# Side-chain edits in a minibinder against a THUMP domain-containing protein

The target was a THUMP domain-containing protein from unclassified Myxococcales, possibly a single domain of the full protein.

Target sequence: MTEAEWNVVVTAYPGAYAEAKRLLSRYGKVGRTEYFNVLVLTVPDVNDLLGQLEELTREDMTLLNAASRIIPAQRSFDFQSPQEFEEKACLALDEMINRLEGCSFHVRMHRRGFKGRMSSPEEERFLDRHILSRLEERGSSGSVTFDDPDVIVTVETVGQRAGLGCWSREERERYPFLNLD

Starting minibinder, 67 residues: DDDEDDEGGSDEAVIRRKAKQNRLLLRVKTRYAREAGDARKAREYEEVLRTVEDDAEFNRRYEEIMQ

The site had two parts. The binder's second helix lay across target Thr57, Arg58, Met61, Leu64 and Asn65, also reaching target Tyr13, Glu173, Pro176 and Asn179. Its acidic N-terminus met a basic patch around target Arg111, Arg112 and Lys115.

All structures were predicted, and outcomes came from comparing computed interfaces rather than from measurements. Each trial edited the current lead, the best binder up to that point, beginning with the starting design.

## Trial 1: E4D

E4D scored level with the current lead and was not kept. Binder Glu4 had hydrogen-bonded to target Thr11 and formed salt bridges with Arg69 and Arg112. The shorter aspartate instead engaged target His110, Ser120 and the Arg111 backbone, suggesting that this patch could accommodate acidic residues in several arrangements.

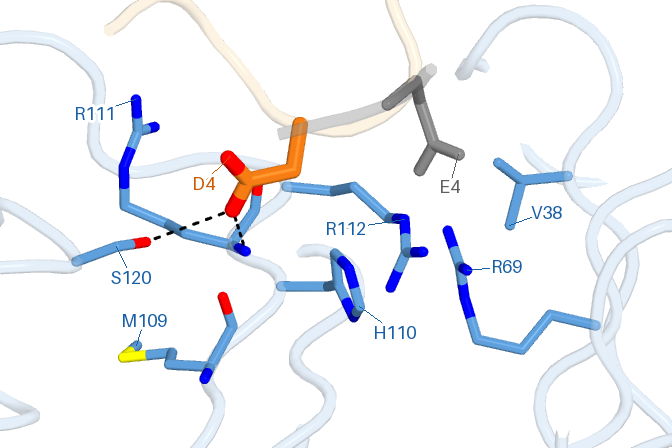
E4D near target Arg69, His110, Arg111 and Arg112, with the old side chain gray, the new one orange and target residues blue. In every panel, a dashed line is a polar contact in that particular model; the text counts only contacts that most of the models share.

## Trial 2: Y32F

Y32F was predicted to impair binding. Binder Tyr32 had rested against target Thr57, Arg58 and Met61, and phenylalanine retained Arg58 and Met61 but lost Thr57. The side chains differ only by a hydroxyl, which may have helped seat the ring against the polar threonine.

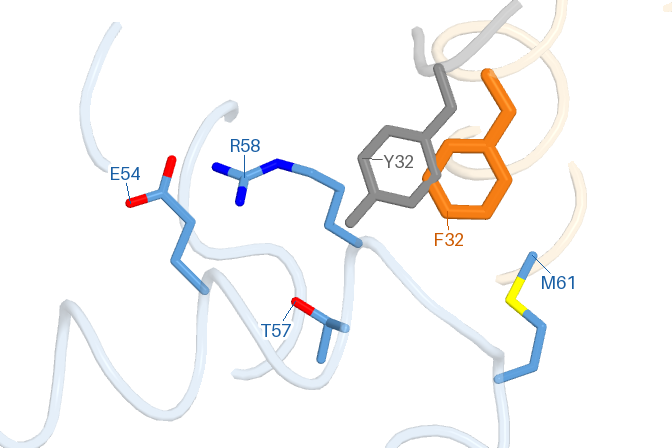
Y32F with target Glu54, Thr57, Arg58 and Met61.

## Trial 3: R31K and Y32E

Together, R31K and Y32E scored far below the current lead. Binder Arg31 had hydrogen-bonded to the backbone of target Glu173 and Arg174, whereas lysine found no stable partner. Binder Glu32 traded the tyrosine's packing for a salt bridge with target Arg58, and the binder shifted position. The charge pair apparently could not offset these losses, although neither edit was tested alone.

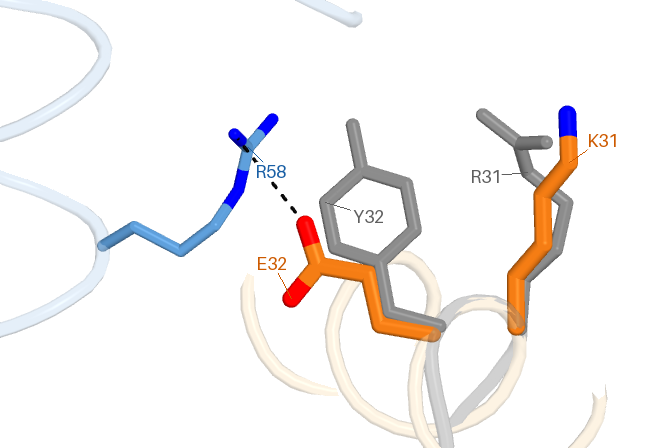
R31K and Y32E near target Arg58, with the old binder superimposed on the new pose.

## Trial 4: L24R

L24R left predicted binding essentially unchanged and was not retained. Binder Leu24 had lain against target Asn179. Arginine preserved that contact and added hydrogen bonds to target Tyr13, Asn179 and the Pro176 backbone. Salt bridges from binder Asp1 and Glu4 disappeared, perhaps cancelling the gain.

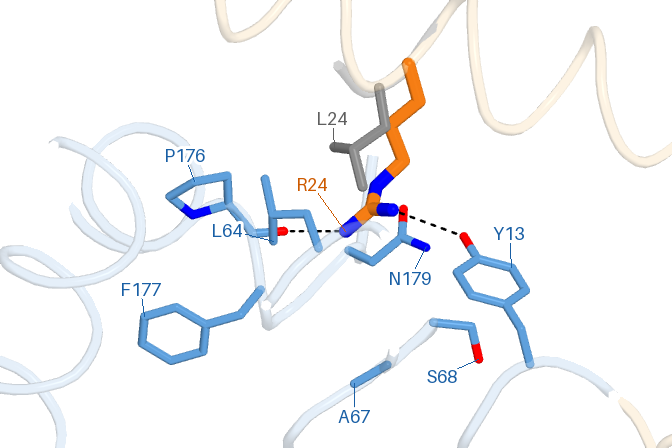
L24R among target Tyr13, Leu64, Pro176 and Asn179.

## Trial 5: Q21P

Q21P scored below the current lead. Proline still touched target Tyr13 but lacked the glutamine's hydrogen bond to target Asn65. The pose moved, and binder Asp1 lost contacts. Proline has no backbone amide hydrogen, so it may also have distorted the helix.

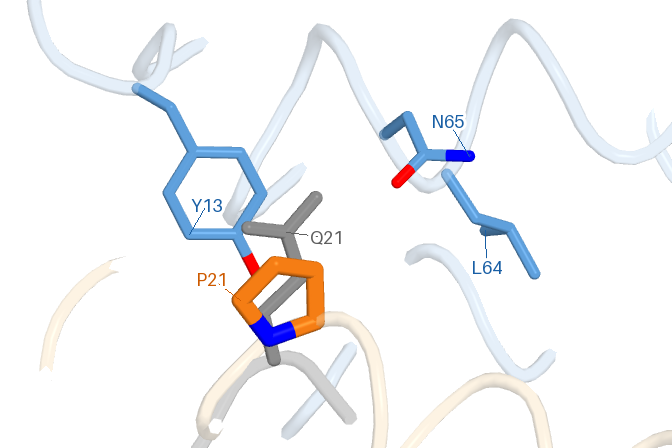
Q21P beside target Tyr13, Leu64 and Asn65.

## Trial 6: D3Y and E35D

The combination of D3Y and E35D was predicted to impair binding. Binder Asp3 had hydrogen-bonded to target Ser120 and the Arg111 backbone, while the bulky tyrosine only grazed target Phe36. Binder Asp35 lost the glutamate's salt bridge to target Arg58, plausibly through its shorter reach. Either loss could have been responsible.

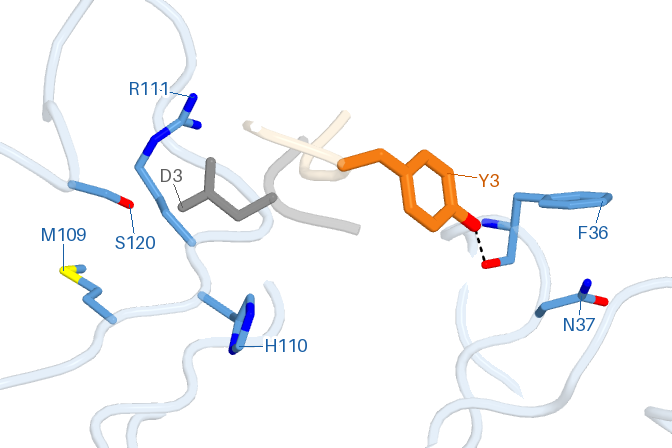
D3Y with target Phe36, His110, Arg111 and Ser120.

## Trial 7: D5S and L24E

With D5S and L24E, the design scored below the current lead. Binder position 5 made no lasting contact before or after. Glutamate at binder position 24 gave up the leucine's packing against target Asn179, and the pose changed. This pointed toward L24E, although removing a negative charge near the basic patch might also have mattered.

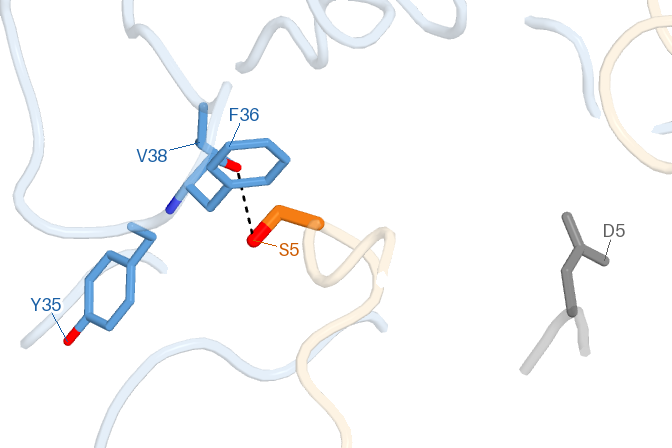
D5S near target Tyr35, Phe36 and Val38, with the old binder overlaid on the new pose.

## Trial 8: Y32H

Predicted binding was impaired by Y32H. Histidine stayed against target Arg58 and hydrogen-bonded to its backbone, but lost the tyrosine's contacts with target Thr57 and Met61. The smaller ring probably covered too little of this helix for the new bond to compensate.

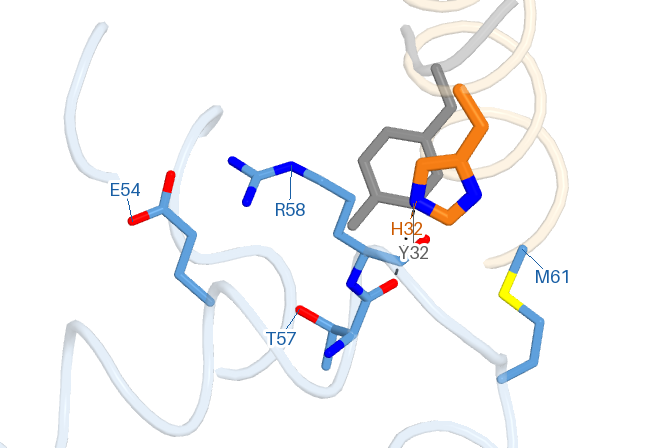
Y32H alongside target Thr57, Arg58 and Met61.

## Trial 9: D1R and E35W

D1R with E35W scored far below the current lead. Binder Asp1 and Glu35 had formed salt bridges with target Lys115 and Arg58, respectively. The variant could not be placed reliably, leaving its contacts unknown. Replacing acids with a cation and a bulky ring plausibly suited these basic surfaces poorly.

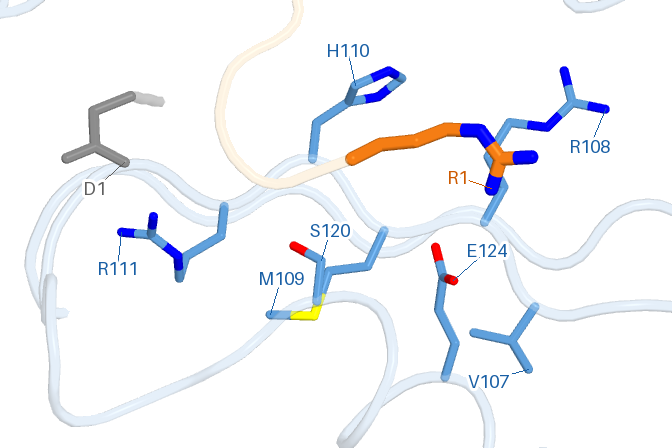
D1R near target His110, Arg111 and Ser120, with the variant superimposed on the earlier design's pose.

## Trial 10: L24V

L24V was predicted to impair binding severely. Binder Leu24 had contacted target Asn179, but the valine variant's placement was too uncertain for contacts to explain the result. Valine is shorter, branches next to the backbone and favors helices less, any of which might have contributed.

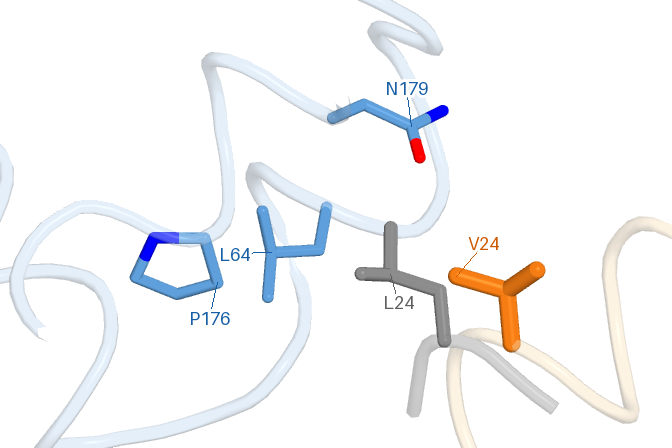
L24V with target Leu64, Pro176 and Asn179.

## Trial 11: Q21K and L24H

Q21K with L24H scored above the current lead, and both edits were carried forward. Binder Lys21 packed against target Tyr13 and Asn65, without the glutamine's hydrogen bond. Binder His24 kept the contact with target Asn179, and also leaned on target Pro176 and hydrogen-bonded to its backbone. A ring that both packs and donates a hydrogen bond may have suited this partly polar surface, but the credit could not be assigned to either edit.

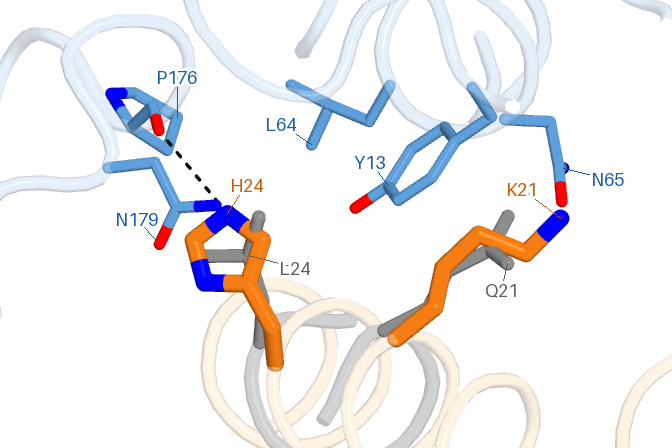
Q21K and L24H among target Tyr13, Asn65, Pro176 and Asn179.

## Trial 12: R31L

R31L scored about the same as the new current lead and was not adopted. Leucine remained against target Glu173 but could not reproduce the arginine's hydrogen bond to its backbone. That bond therefore seemed dispensable when packing was preserved.

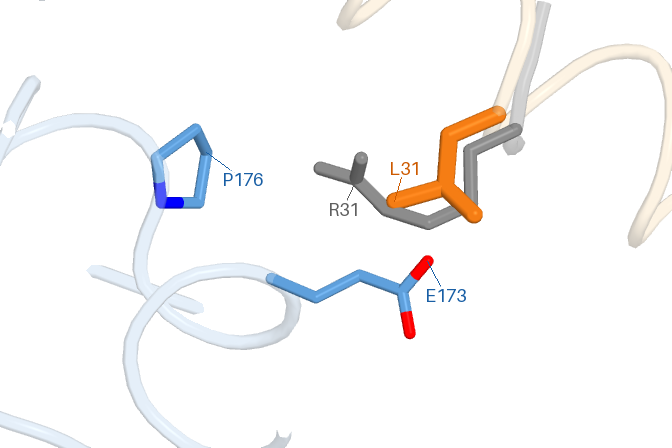
R31L beside target Glu173 and Pro176.

## Trial 13: R31K and E35G

Pairing R31K with E35G was predicted to impair binding. Binder Lys31 kept the hydrogen bond to the target Glu173 backbone but lost the packing, and binder Gly35 had no side chain to pair with target Arg58. Binder Lys29 and Tyr32 also lost packing, consistent with glycine loosening the helix.

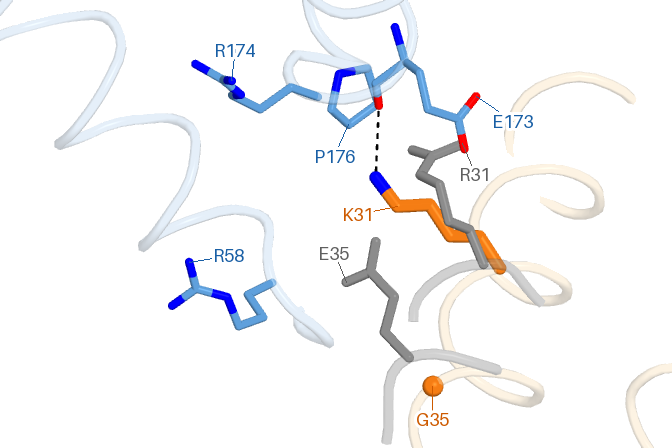
R31K and E35G with target Arg58, Glu173, Arg174 and Pro176.

## Trial 14: K21R and Y32R

The variant carrying K21R and Y32R scored far below the current lead. Binder Arg21 retained target Tyr13 but lost Asn65. Binder Arg32 hydrogen-bonded to the backbone of target Thr57 and Arg58, yet lacked the tyrosine's packing against Thr57 and Met61. The salt bridge from binder Glu35 also vanished, so an added positive charge beside target Arg58 may have been disruptive.

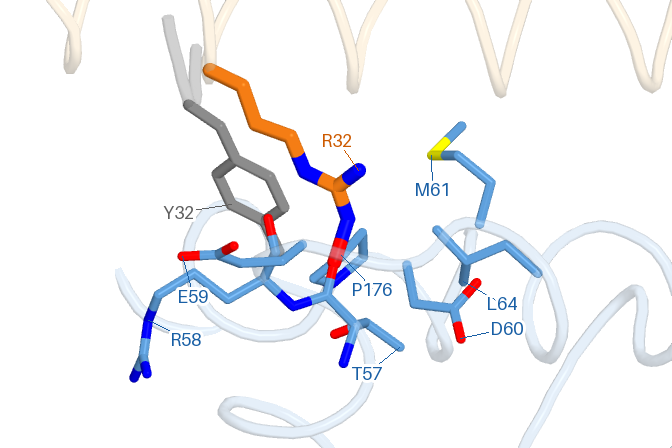
Y32R near target Thr57, Arg58 and Met61.

## Trial 15: E35V and M66F

E35V and M66F together scored below the current lead. Valine could not replace the glutamate's salt bridge to target Arg58. In the fourth helix, binder Met66 had only brushed target Met61, and phenylalanine made no persistent contact. The lost charge pair seemed the likelier cause, though it was not isolated.

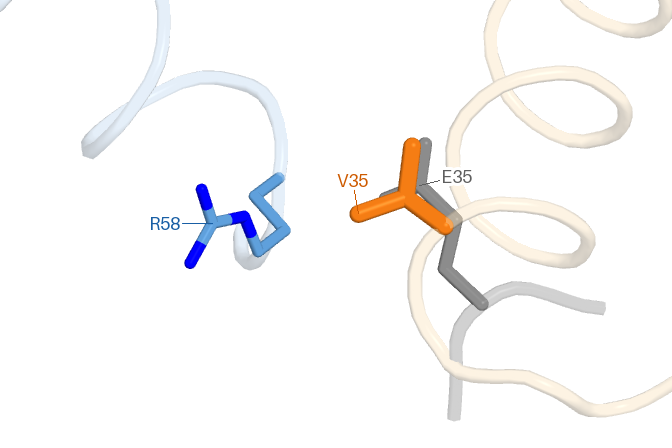
E35V beside target Arg58.

## Trial 16: K29Y

K29Y was predicted to improve binding and was kept. Binder Lys29 had touched target Met61. Tyrosine packed against target Met61 and Leu64 and hydrogen-bonded to the backbone of target Thr57 and Asp60. Its ring probably covered the hydrophobic patch more fully while its hydroxyl reached the polar rim, outweighing contacts lost by binder Tyr32.

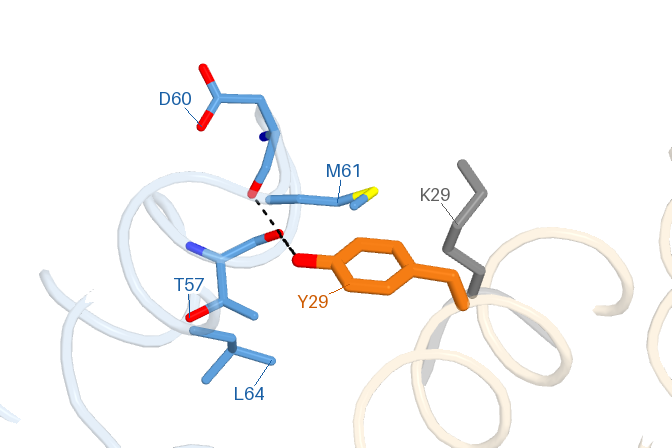
K29Y with target Thr57, Asp60, Met61 and Leu64.

## The final design and what the predictions favored

The best design carried Q21K, L24H and K29Y. It scored far above the starting design, and its interface was predicted with confidence.

Final sequence: DDDEDDEGGSDEAVIRRKAKKNRHLLRVYTRYAREAGDARKAREYEEVLRTVEDDAEFNRRYEEIMQ

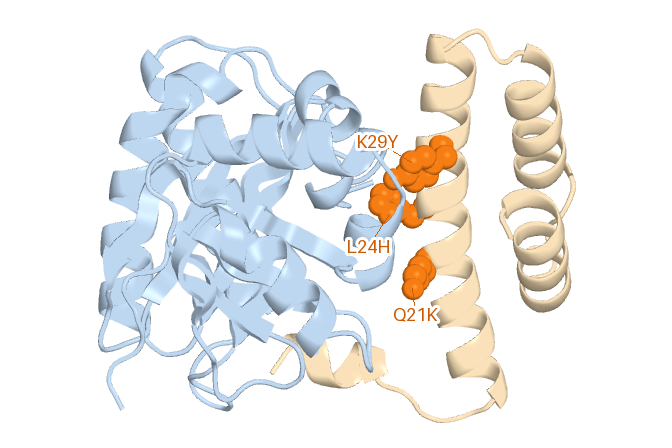
The final complex, with the target pale blue, the binder pale orange and the Q21K, L24H and K29Y side chains as orange spheres.

The predictions favored a helix that covered target Met61, Leu64 and Pro176 while hydrogen-bonding to nearby backbone. Binder Leu25 and Val28 supplied hydrophobic packing but were never varied. Tyrosine suited binder position 29 and outperformed phenylalanine and histidine at position 32. Binder Lys21 and His24 were favored as a pair, while position 31 accepted arginine or leucine against target Glu173.

The target's basic surfaces appeared to prefer acidic partners: glutamate at binder position 35 for target Arg58, and an acidic N-terminus, whose pairings varied between models, for target Arg111 and Arg112. The evidence for keeping these acids came from combined edits. In the binder, the predictions argued against proline at 21, valine and possibly glutamate at 24, smaller or charged replacements for Tyr32, and shortening or neutralizing Glu35.